Shaping a minibinder for a Lentimonas protein

A lone tryptophan, the only one in its chain, sits in a helix of our target, with asparagines and lysines as close neighbours in the sequence. The target is an unannotated protein from an unclassified Lentimonas, or possibly one domain of it.

Target sequence: MSSASTYKTTTAPHRRSTPKPKEFTPTAANIQALREALSLSKAAFAREVGVSPASINNWEKKTGTLNIHPDSLKKLKRLYESKEQ

Starting minibinder, 92 residues: DFRAIILSMNFPPKARQVIDTILDLIEEVENFVSGGDENEAPEGADDKPTRDQNINLAQDLKPEVKKVLSDEQADVLTDILDELIDILESNS

Structure prediction before any mutation:
Amino acid sequence: MSSASTYKTTTAPHRRSTPKPKEFTPTAANIQALREALSLSKAAFAREVGVSPASINNWEKKTGTLNIHPDSLKKLKRLYESKEQ
Amino acid sequence: DFRAIILSMNFPPKARQVIDTILDLIEEVENFVSGGDENEAPEGADDKPTRDQNINLAQDLKPEVKKVLSDEQADVLTDILDELIDILESNS
Repeated sequence: MSSASTYKTTTAPHRRSTPKPKEFTPTAANIQALREALSLSKAAFAREVGVSPASINNWEKKTGTLNIHPDSLKKLKRLYESKEQ
Repeated sequence: DFRAIILSMNFPPKARQVIDTILDLIEEVENFVSGGDENEAPEGADDKPTRDQNINLAQDLKPEVKKVLSDEQADVLTDILDELIDILESNS
């Protein structure tokens, strides 16, 4: 009676996390949506992210994926994940 | 100077976020002037606002101050925003 031969029970940890948390992509639309979901002004959102309000104003006007500093992107992702939960 | 003028004024609570934005912009302009010419940052993060981005924010703030402040207070802040724009344009 041994644990020596476990037949092929799939032991991979299958969570019902089939919706892999959507990776937050820093685009104008995603940033605006996140700020509005948090009900923050540009100044308040900028302080949460650690940037200038001018950067937030500019981010929401740009097209394509923004070139955001990793520290700021980390804070954006943290805010996004907290709102998702 | 600009910050002292703003802090001496009494604002309604609805104006707080606009005032905070203006105070942050004043700090950015001061940093821009004292920081020399990093006007051509190499491939950098979009976190750092350019001169033009600061000018755009200042212009965008003008209608907002008029919405949330009395005419007298809005006139004062509009004059400050115009001065900030002039400073930014003069240091290009």

Every structure here is modelled, and every verdict on binding is a prediction drawn from that model rather than a measurement. The starting design has no reliable placement on the target. Each trial edits the current lead, meaning the best design so far. Residues belong to the binder unless marked as the target's.

Problem: What does Q53D do in helix 3?

Solution: Computed binding goes up, and this becomes the current lead. The binder now adopts a defined pose, with D53 resting against target N58 and hydrogen bonding to it. A carboxylate is a good partner for an asparagine amide, which may help settle the helix.

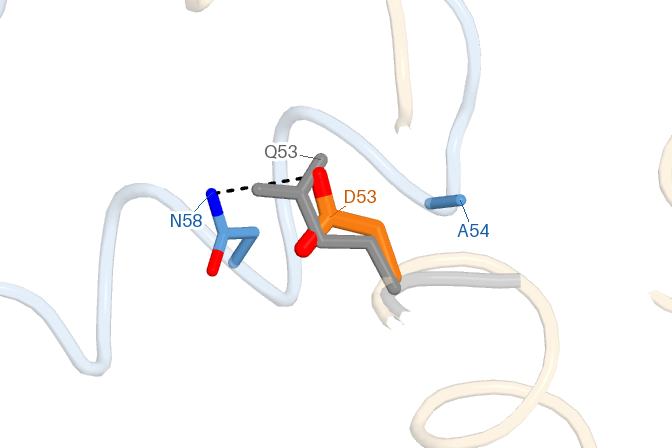
Q53D near target A54 and N58, with the old side chain in gray, the new one in orange and target residues in blue. Throughout, dashed lines are the polar contacts of just the one model drawn; the discussion ignores those that don't recur across predictions.

Problem: How do the loop edits E43Y, D46L and D47N fare?

Solution: The modelled interface deteriorates sharply, and the edits are dropped. In the current lead, D46 forms a salt bridge with target K62 and hydrogen bonds with target W59 and N67, while D47 bonds to target S55, H69 and S72. E43 only grazes the surface. The variant cannot be placed reliably, and no single edit can be blamed.

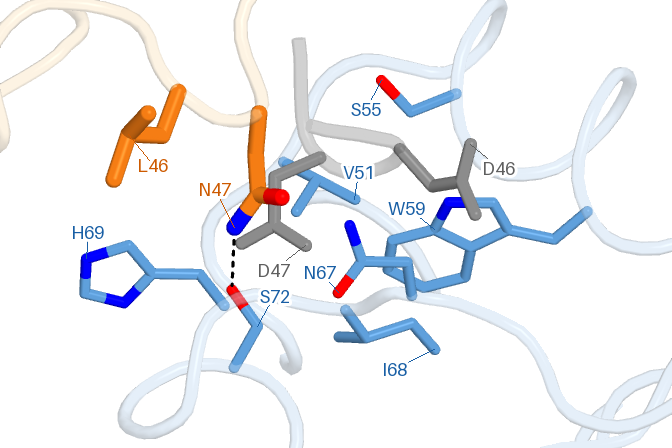
D47N and D46L, with target S55, W59, N67, H69 and S72.

Problem: What comes of R16A, D24S and E43H?

Solution: Predicted affinity is higher, so all three carry forward. In helix 2, position 16 has no lasting contact, and S24 gives up the aspartate's salt bridge to target R47. H43 just brushes target H69. Elsewhere, D20 gains a hydrogen bond to target S41, while T21 loses its packing on target P53 and A45 its backbone bond to target N67. This mixed exchange does not clearly explain the gain.

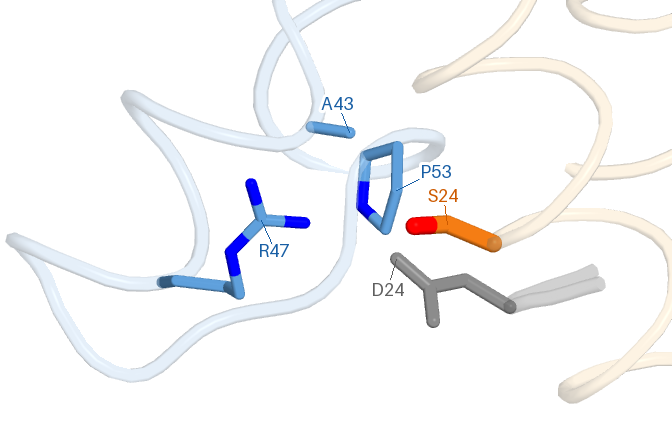
D24S beside target A43, R47 and P53.

Problem: What happens with A45Y in the loop?

Solution: The modelled interaction gets stronger, and Y45 is kept. Alanine hardly reaches target N67, whereas tyrosine lies along target N67, I68, H69 and P70. Its broad ring probably helps by covering a stretch of target loop that a methyl group cannot span.

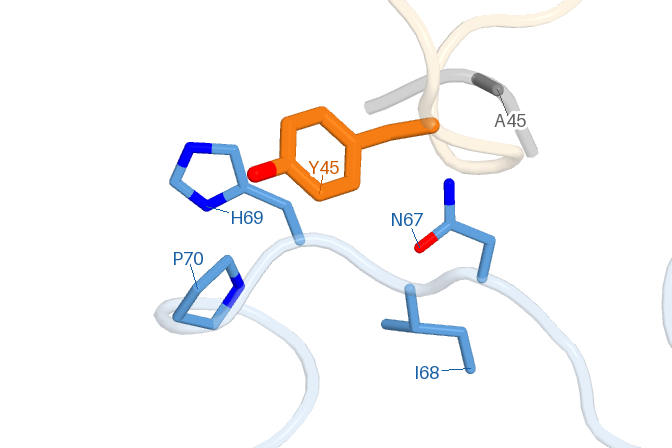
A45Y with target N67, I68, H69 and P70.

Problem: Does Q17A in helix 2 make a difference?

Solution: Computed binding is essentially unchanged, so the current lead stays. Alanine loses the glutamine's hydrogen bond to the backbone of target S39 but still sits against target S41. That bond seems to contribute little.

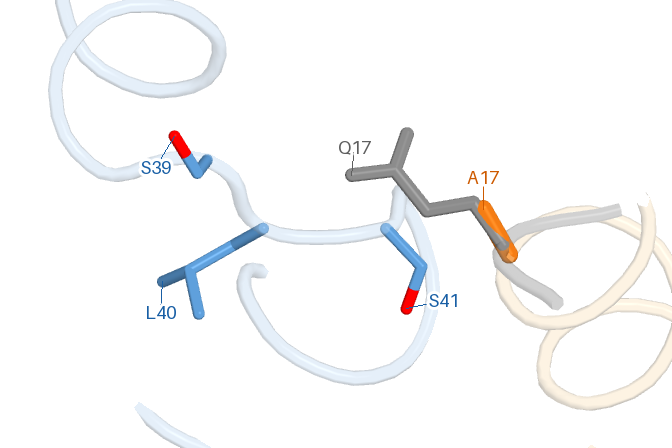
Q17A next to target S39, L40 and S41.

Problem: What is the effect of D47H, L57M and E64Y?

Solution: The set is predicted to impair binding severely and is discarded. No dependable pose remains. D47 had nestled against target V51 and H69, and L57 in helix 3 against target P53, A54 and N57, while E64 had no stable partner. A histidine ring may fit poorly in the aspartate's place, though the other edits could also be responsible.

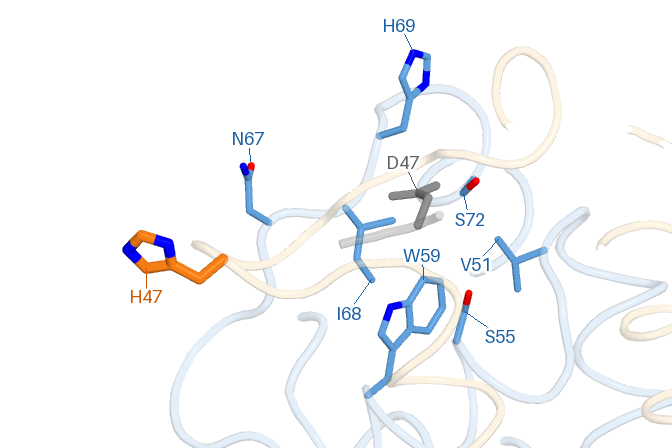
D47H laid onto the earlier design's pose, with target V51, S55, H69 and S72.

Problem: Where do Q17P, D46E and L57F take the design?

Solution: Computed binding goes down, and none is kept. E46 preserves the aspartate's polar contacts, and F57 meets the same target residues as leucine. P17 loses the bond to target S39 and most of its contact with target S41, and D20 loses its own bond to that serine. Proline may distort helix 2, but it is not tested alone.

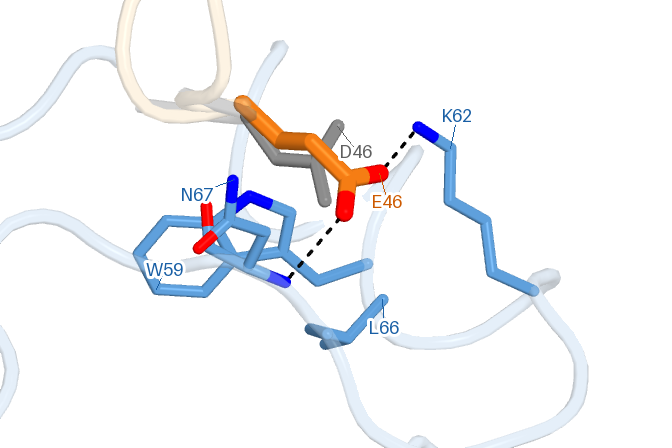
D46E among target W59, K62, L66 and N67.

Problem: How about E28D, L57V and D60Y?

Solution: Predicted affinity is far lower, leaving the current lead in place. The variant has no trustworthy pose. Before the edits, E28 in helix 2 touches target S52, L57 lies on a target helix, and D60 in helix 3 bonds to target N57 and pairs with target K61. Losing that charge pair while shortening the leucine could loosen helix 3.

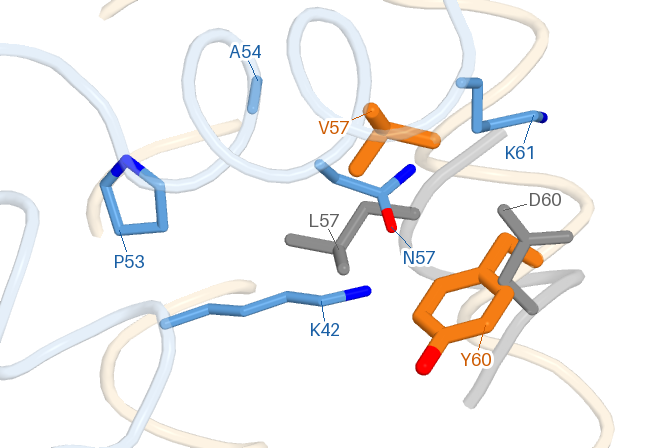
L57V and D60Y, with target K42, P53, A54, N57 and K61.

Problem: What do D20E, D46S and D47V do together?

Solution: The modelled interaction gets much weaker, and the edits are set aside. E20 retains target S41 and R47, and D53 picks up a hydrogen bond to target N58. However, positions 46 and 47 lose all their polar contacts, G44 loses its backbone bond to target N67, and Y45 slips off target N67 and I68. The damage appears to centre on the loop.

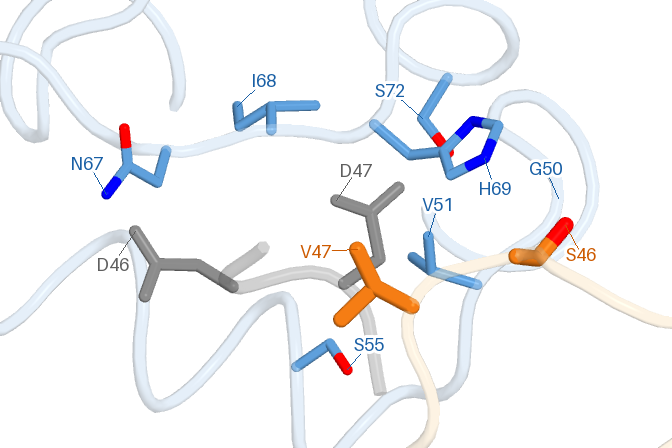
D47V and D46S near target V51, S55, N67, H69 and S72.

Problem: How does the design respond to Q17L, T21A and E28K in helix 2?

Solution: Computed binding drops steeply, so the current lead stands. The original residues make modest contacts, Q17 with target S39 and S41, T21 faintly around target A43, and E28 with target S52. Yet the variant finds no convincing pose. Reversing the charge at 28 could be costly against a lysine-rich target, but the contacts do not establish a cause.

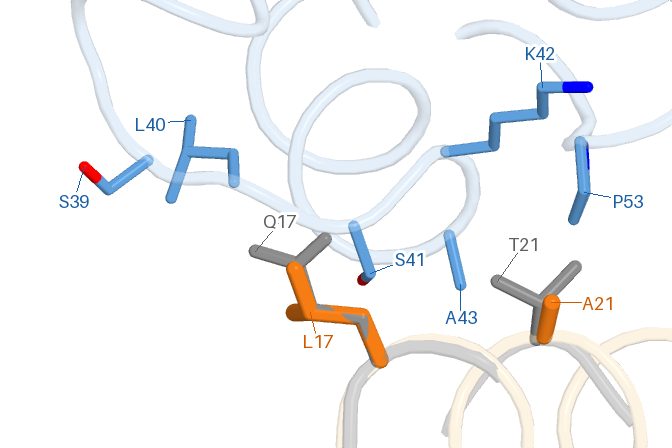
Q17L and T21A laid onto the earlier design's pose, with target S39, S41, A43 and P53.

Problem: What does E28D do alone?

Solution: The modelled interface improves, and D28 joins the current lead. The shorter acid only skims target S52 and P53, where glutamate pressed on that serine, so contacts do not explain the gain. The result does point toward L57V, D60Y or the combination as the earlier source of trouble.

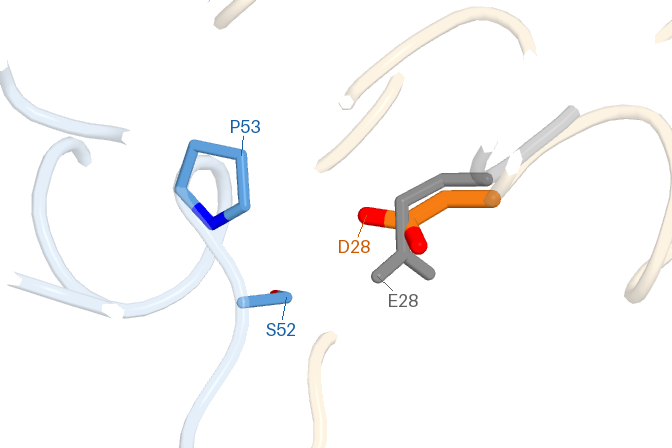
E28D beside target S52 and P53.

Problem: What follows from D71P in helix 4?

Solution: Predicted affinity is about the same, and the edit is not adopted. Neither residue makes sustained contact with the target, which may be why even a proline is tolerated.

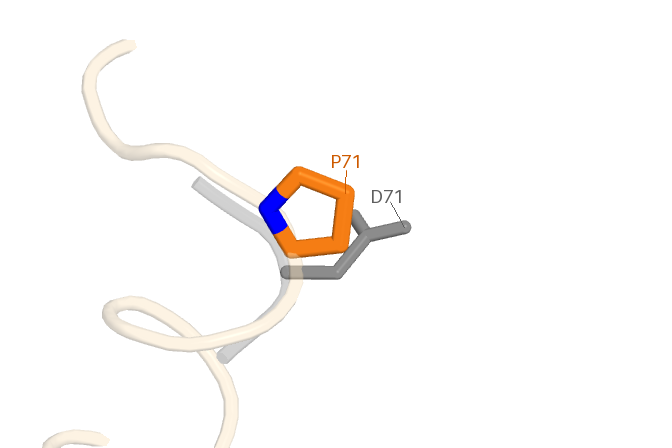
D71P, with no target residue close enough to draw.

Problem: How does D47N fare by itself?

Solution: The modelled interaction holds steady, and D47 stays. Asparagine reproduces the packing on target V51 and H69 and the hydrogen bonds to target S55, H69 and S72. Shape and hydrogen bonding apparently matter more here than charge. The earlier loss with this edit therefore probably involved D46L or E43Y.

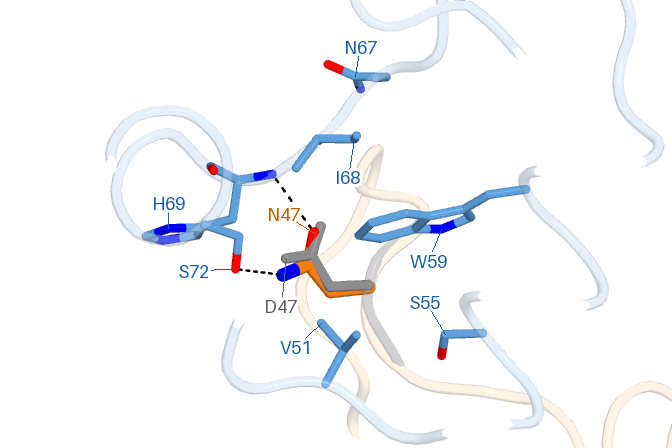
D47N with target V51, S55, H69 and S72.

Problem: What results from F2R, D46P and D47E?

Solution: Computed binding stays about level, and the current lead is retained. Position 2 in helix 1 does not engage the target. P46 gives up the salt bridge to target K62 and the bonds to target W59 and N67. E47 loses the bond to target S72 but adds packing on target W59 and I68, which may compensate.

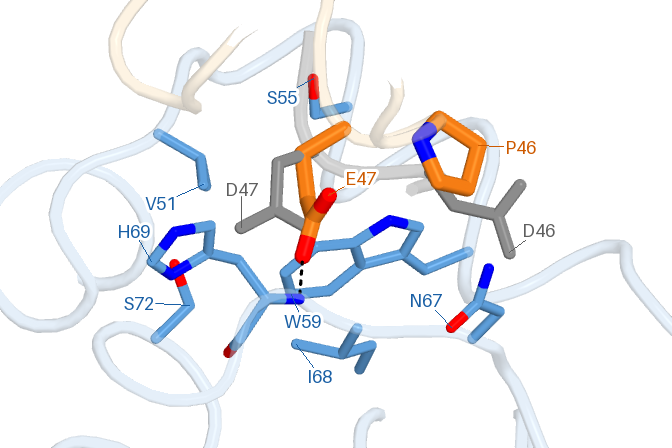
D47E and D46P, with target W59, N67, I68, H69 and S72.

Problem: What happens when Q17A comes with E40L and N54H?

Solution: The trio is predicted to improve binding and carries forward. H54 in helix 3 rests on target A54, which asparagine scarcely reached, although P49 loses its contact there. A17 still meets target S41, and loop position 40 has no regular partner. Since Q17A alone was neutral, H54 is a plausible but unproven contributor.

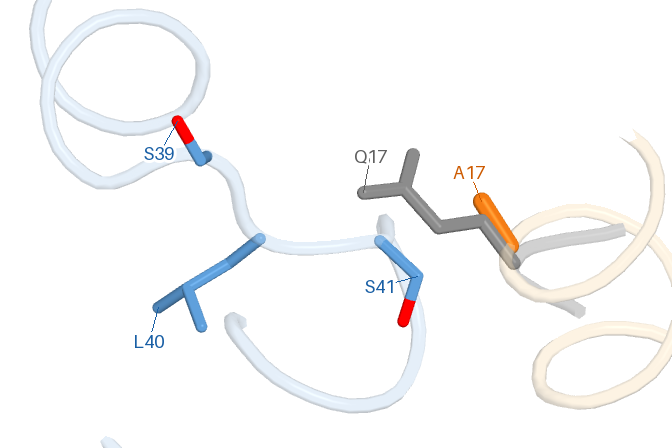
Q17A alongside target S39, L40 and S41.

Problem: What about L7R, D46E and S92Q?

Solution: Predicted affinity is higher, making this the current lead. Positions 7 and 92 form no persistent target contacts. E46 keeps the salt bridge to target K62 and the bonds to target W59 and N67, and now also reaches target L66. Its extra length may help, which suggests that Q17P or L57F drove the earlier decline that included D46E.

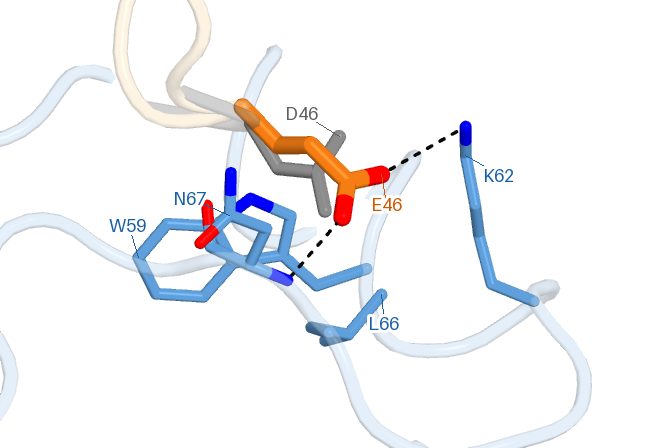
D46E with target W59, K62, L66 and N67.

Problem: How do A17G, Y45F and E46D play out?

Solution: The modelled interface is neither better nor worse, so nothing is carried over. G17 has only a faint contact with target S41, and D46 no longer reaches target L66, so any advantage of glutamate may be small or offset here. F45 covers the same target residues as tyrosine, suggesting that the ring matters more than the hydroxyl.

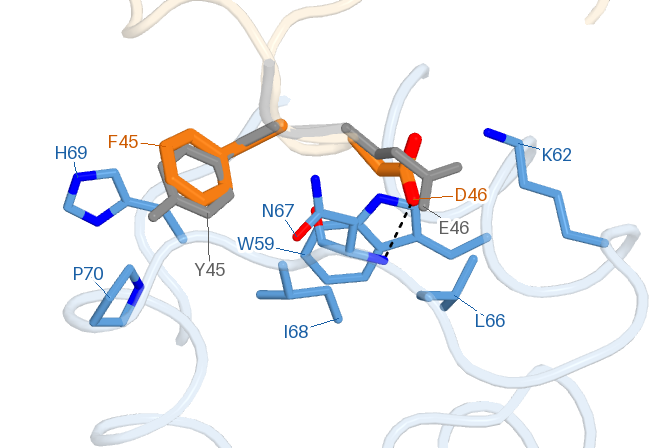
E46D and Y45F near target K62, L66, N67, H69 and P70.

Problem: What does the loop edit A41G bring?

Solution: Computed binding shows no real change, and A41 remains. Neither residue holds a contact with the target, and any flexibility added by glycine has no evident effect.

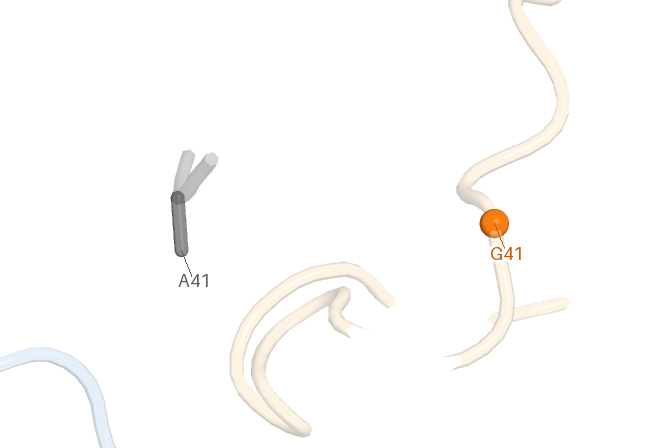
A41G, with the old binder laid onto the new pose and no target residue near enough to draw.

Problem: What is the effect of D20T, L40N and D60H?

Solution: The modelled interface deteriorates greatly, and the edits are rejected. T20 loses the hydrogen bond to target S41 and the salt bridge to target R47. H60 bonds to target K42 in place of target N57 and K61, while position 40 remains uninvolved. Removing salt bridges from both helices is the likely cause, though their shares cannot be separated.

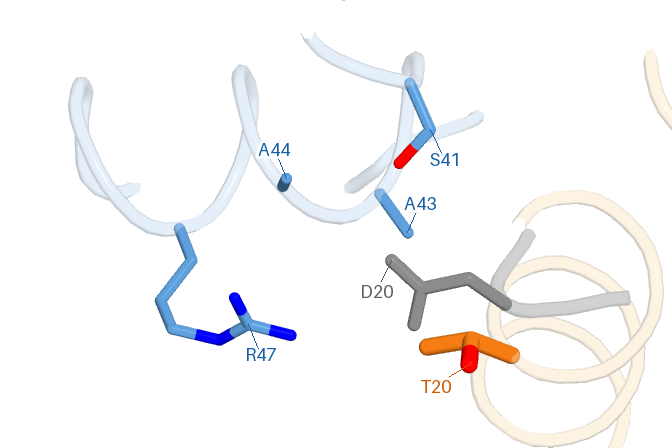
D20T beside target S41, A43, A44 and R47.

The best design overall is the one completed by L7R, D46E and S92Q. It also carries Q53D, R16A, D24S, E43H, A45Y, E28D, Q17A, E40L and N54H. Its interface is modelled with confidence, and its predicted binding is far better than that of the start.

Final sequence: DFRAIIRSMNFPPKAAAVIDTILSLIEDVENFVSGGDENLAPHGYEDKPTRDDHINLAQDLKPEVKKVLSDEQADVLTDILDELIDILESNQ

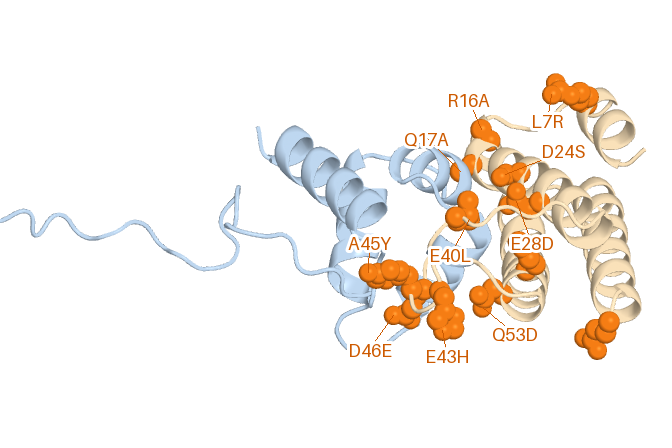
The final complex, with the target in pale blue, the binder in pale orange and side chains that differ from the start as orange spheres.

So what does this target want? The predictions favor a binder loop that lies along target L66 to P70, held partly by backbone hydrogen bonds. Position 45 suits an aromatic ring. Position 46 suits an acid that pairs with target K62, although proline is tolerated alongside E47. Position 47 accepts aspartate or asparagine, and glutamate in that combination, all able to hydrogen bond with the backbone of target H69.

On the helices, the predictions favor acids facing the target's positive charges, D20 at target R47 and D60 at target K61. Leucine at 57 covers target P53, A54 and N57, with H54 beside it on target A54 and D53 against target N58. Aspartate is also preferred to glutamate at 28.

The changes to avoid were all seen in combinations: replacing the acids at 20 and 60 together, leucine or serine at 46, valine or histidine at 47, proline at 17, lysine at 28 and substitutes for L57. The safest predicted course is to preserve the loop's hydrogen bonds and the flanking salt bridges, then add packing where a small side chain falls short of the target.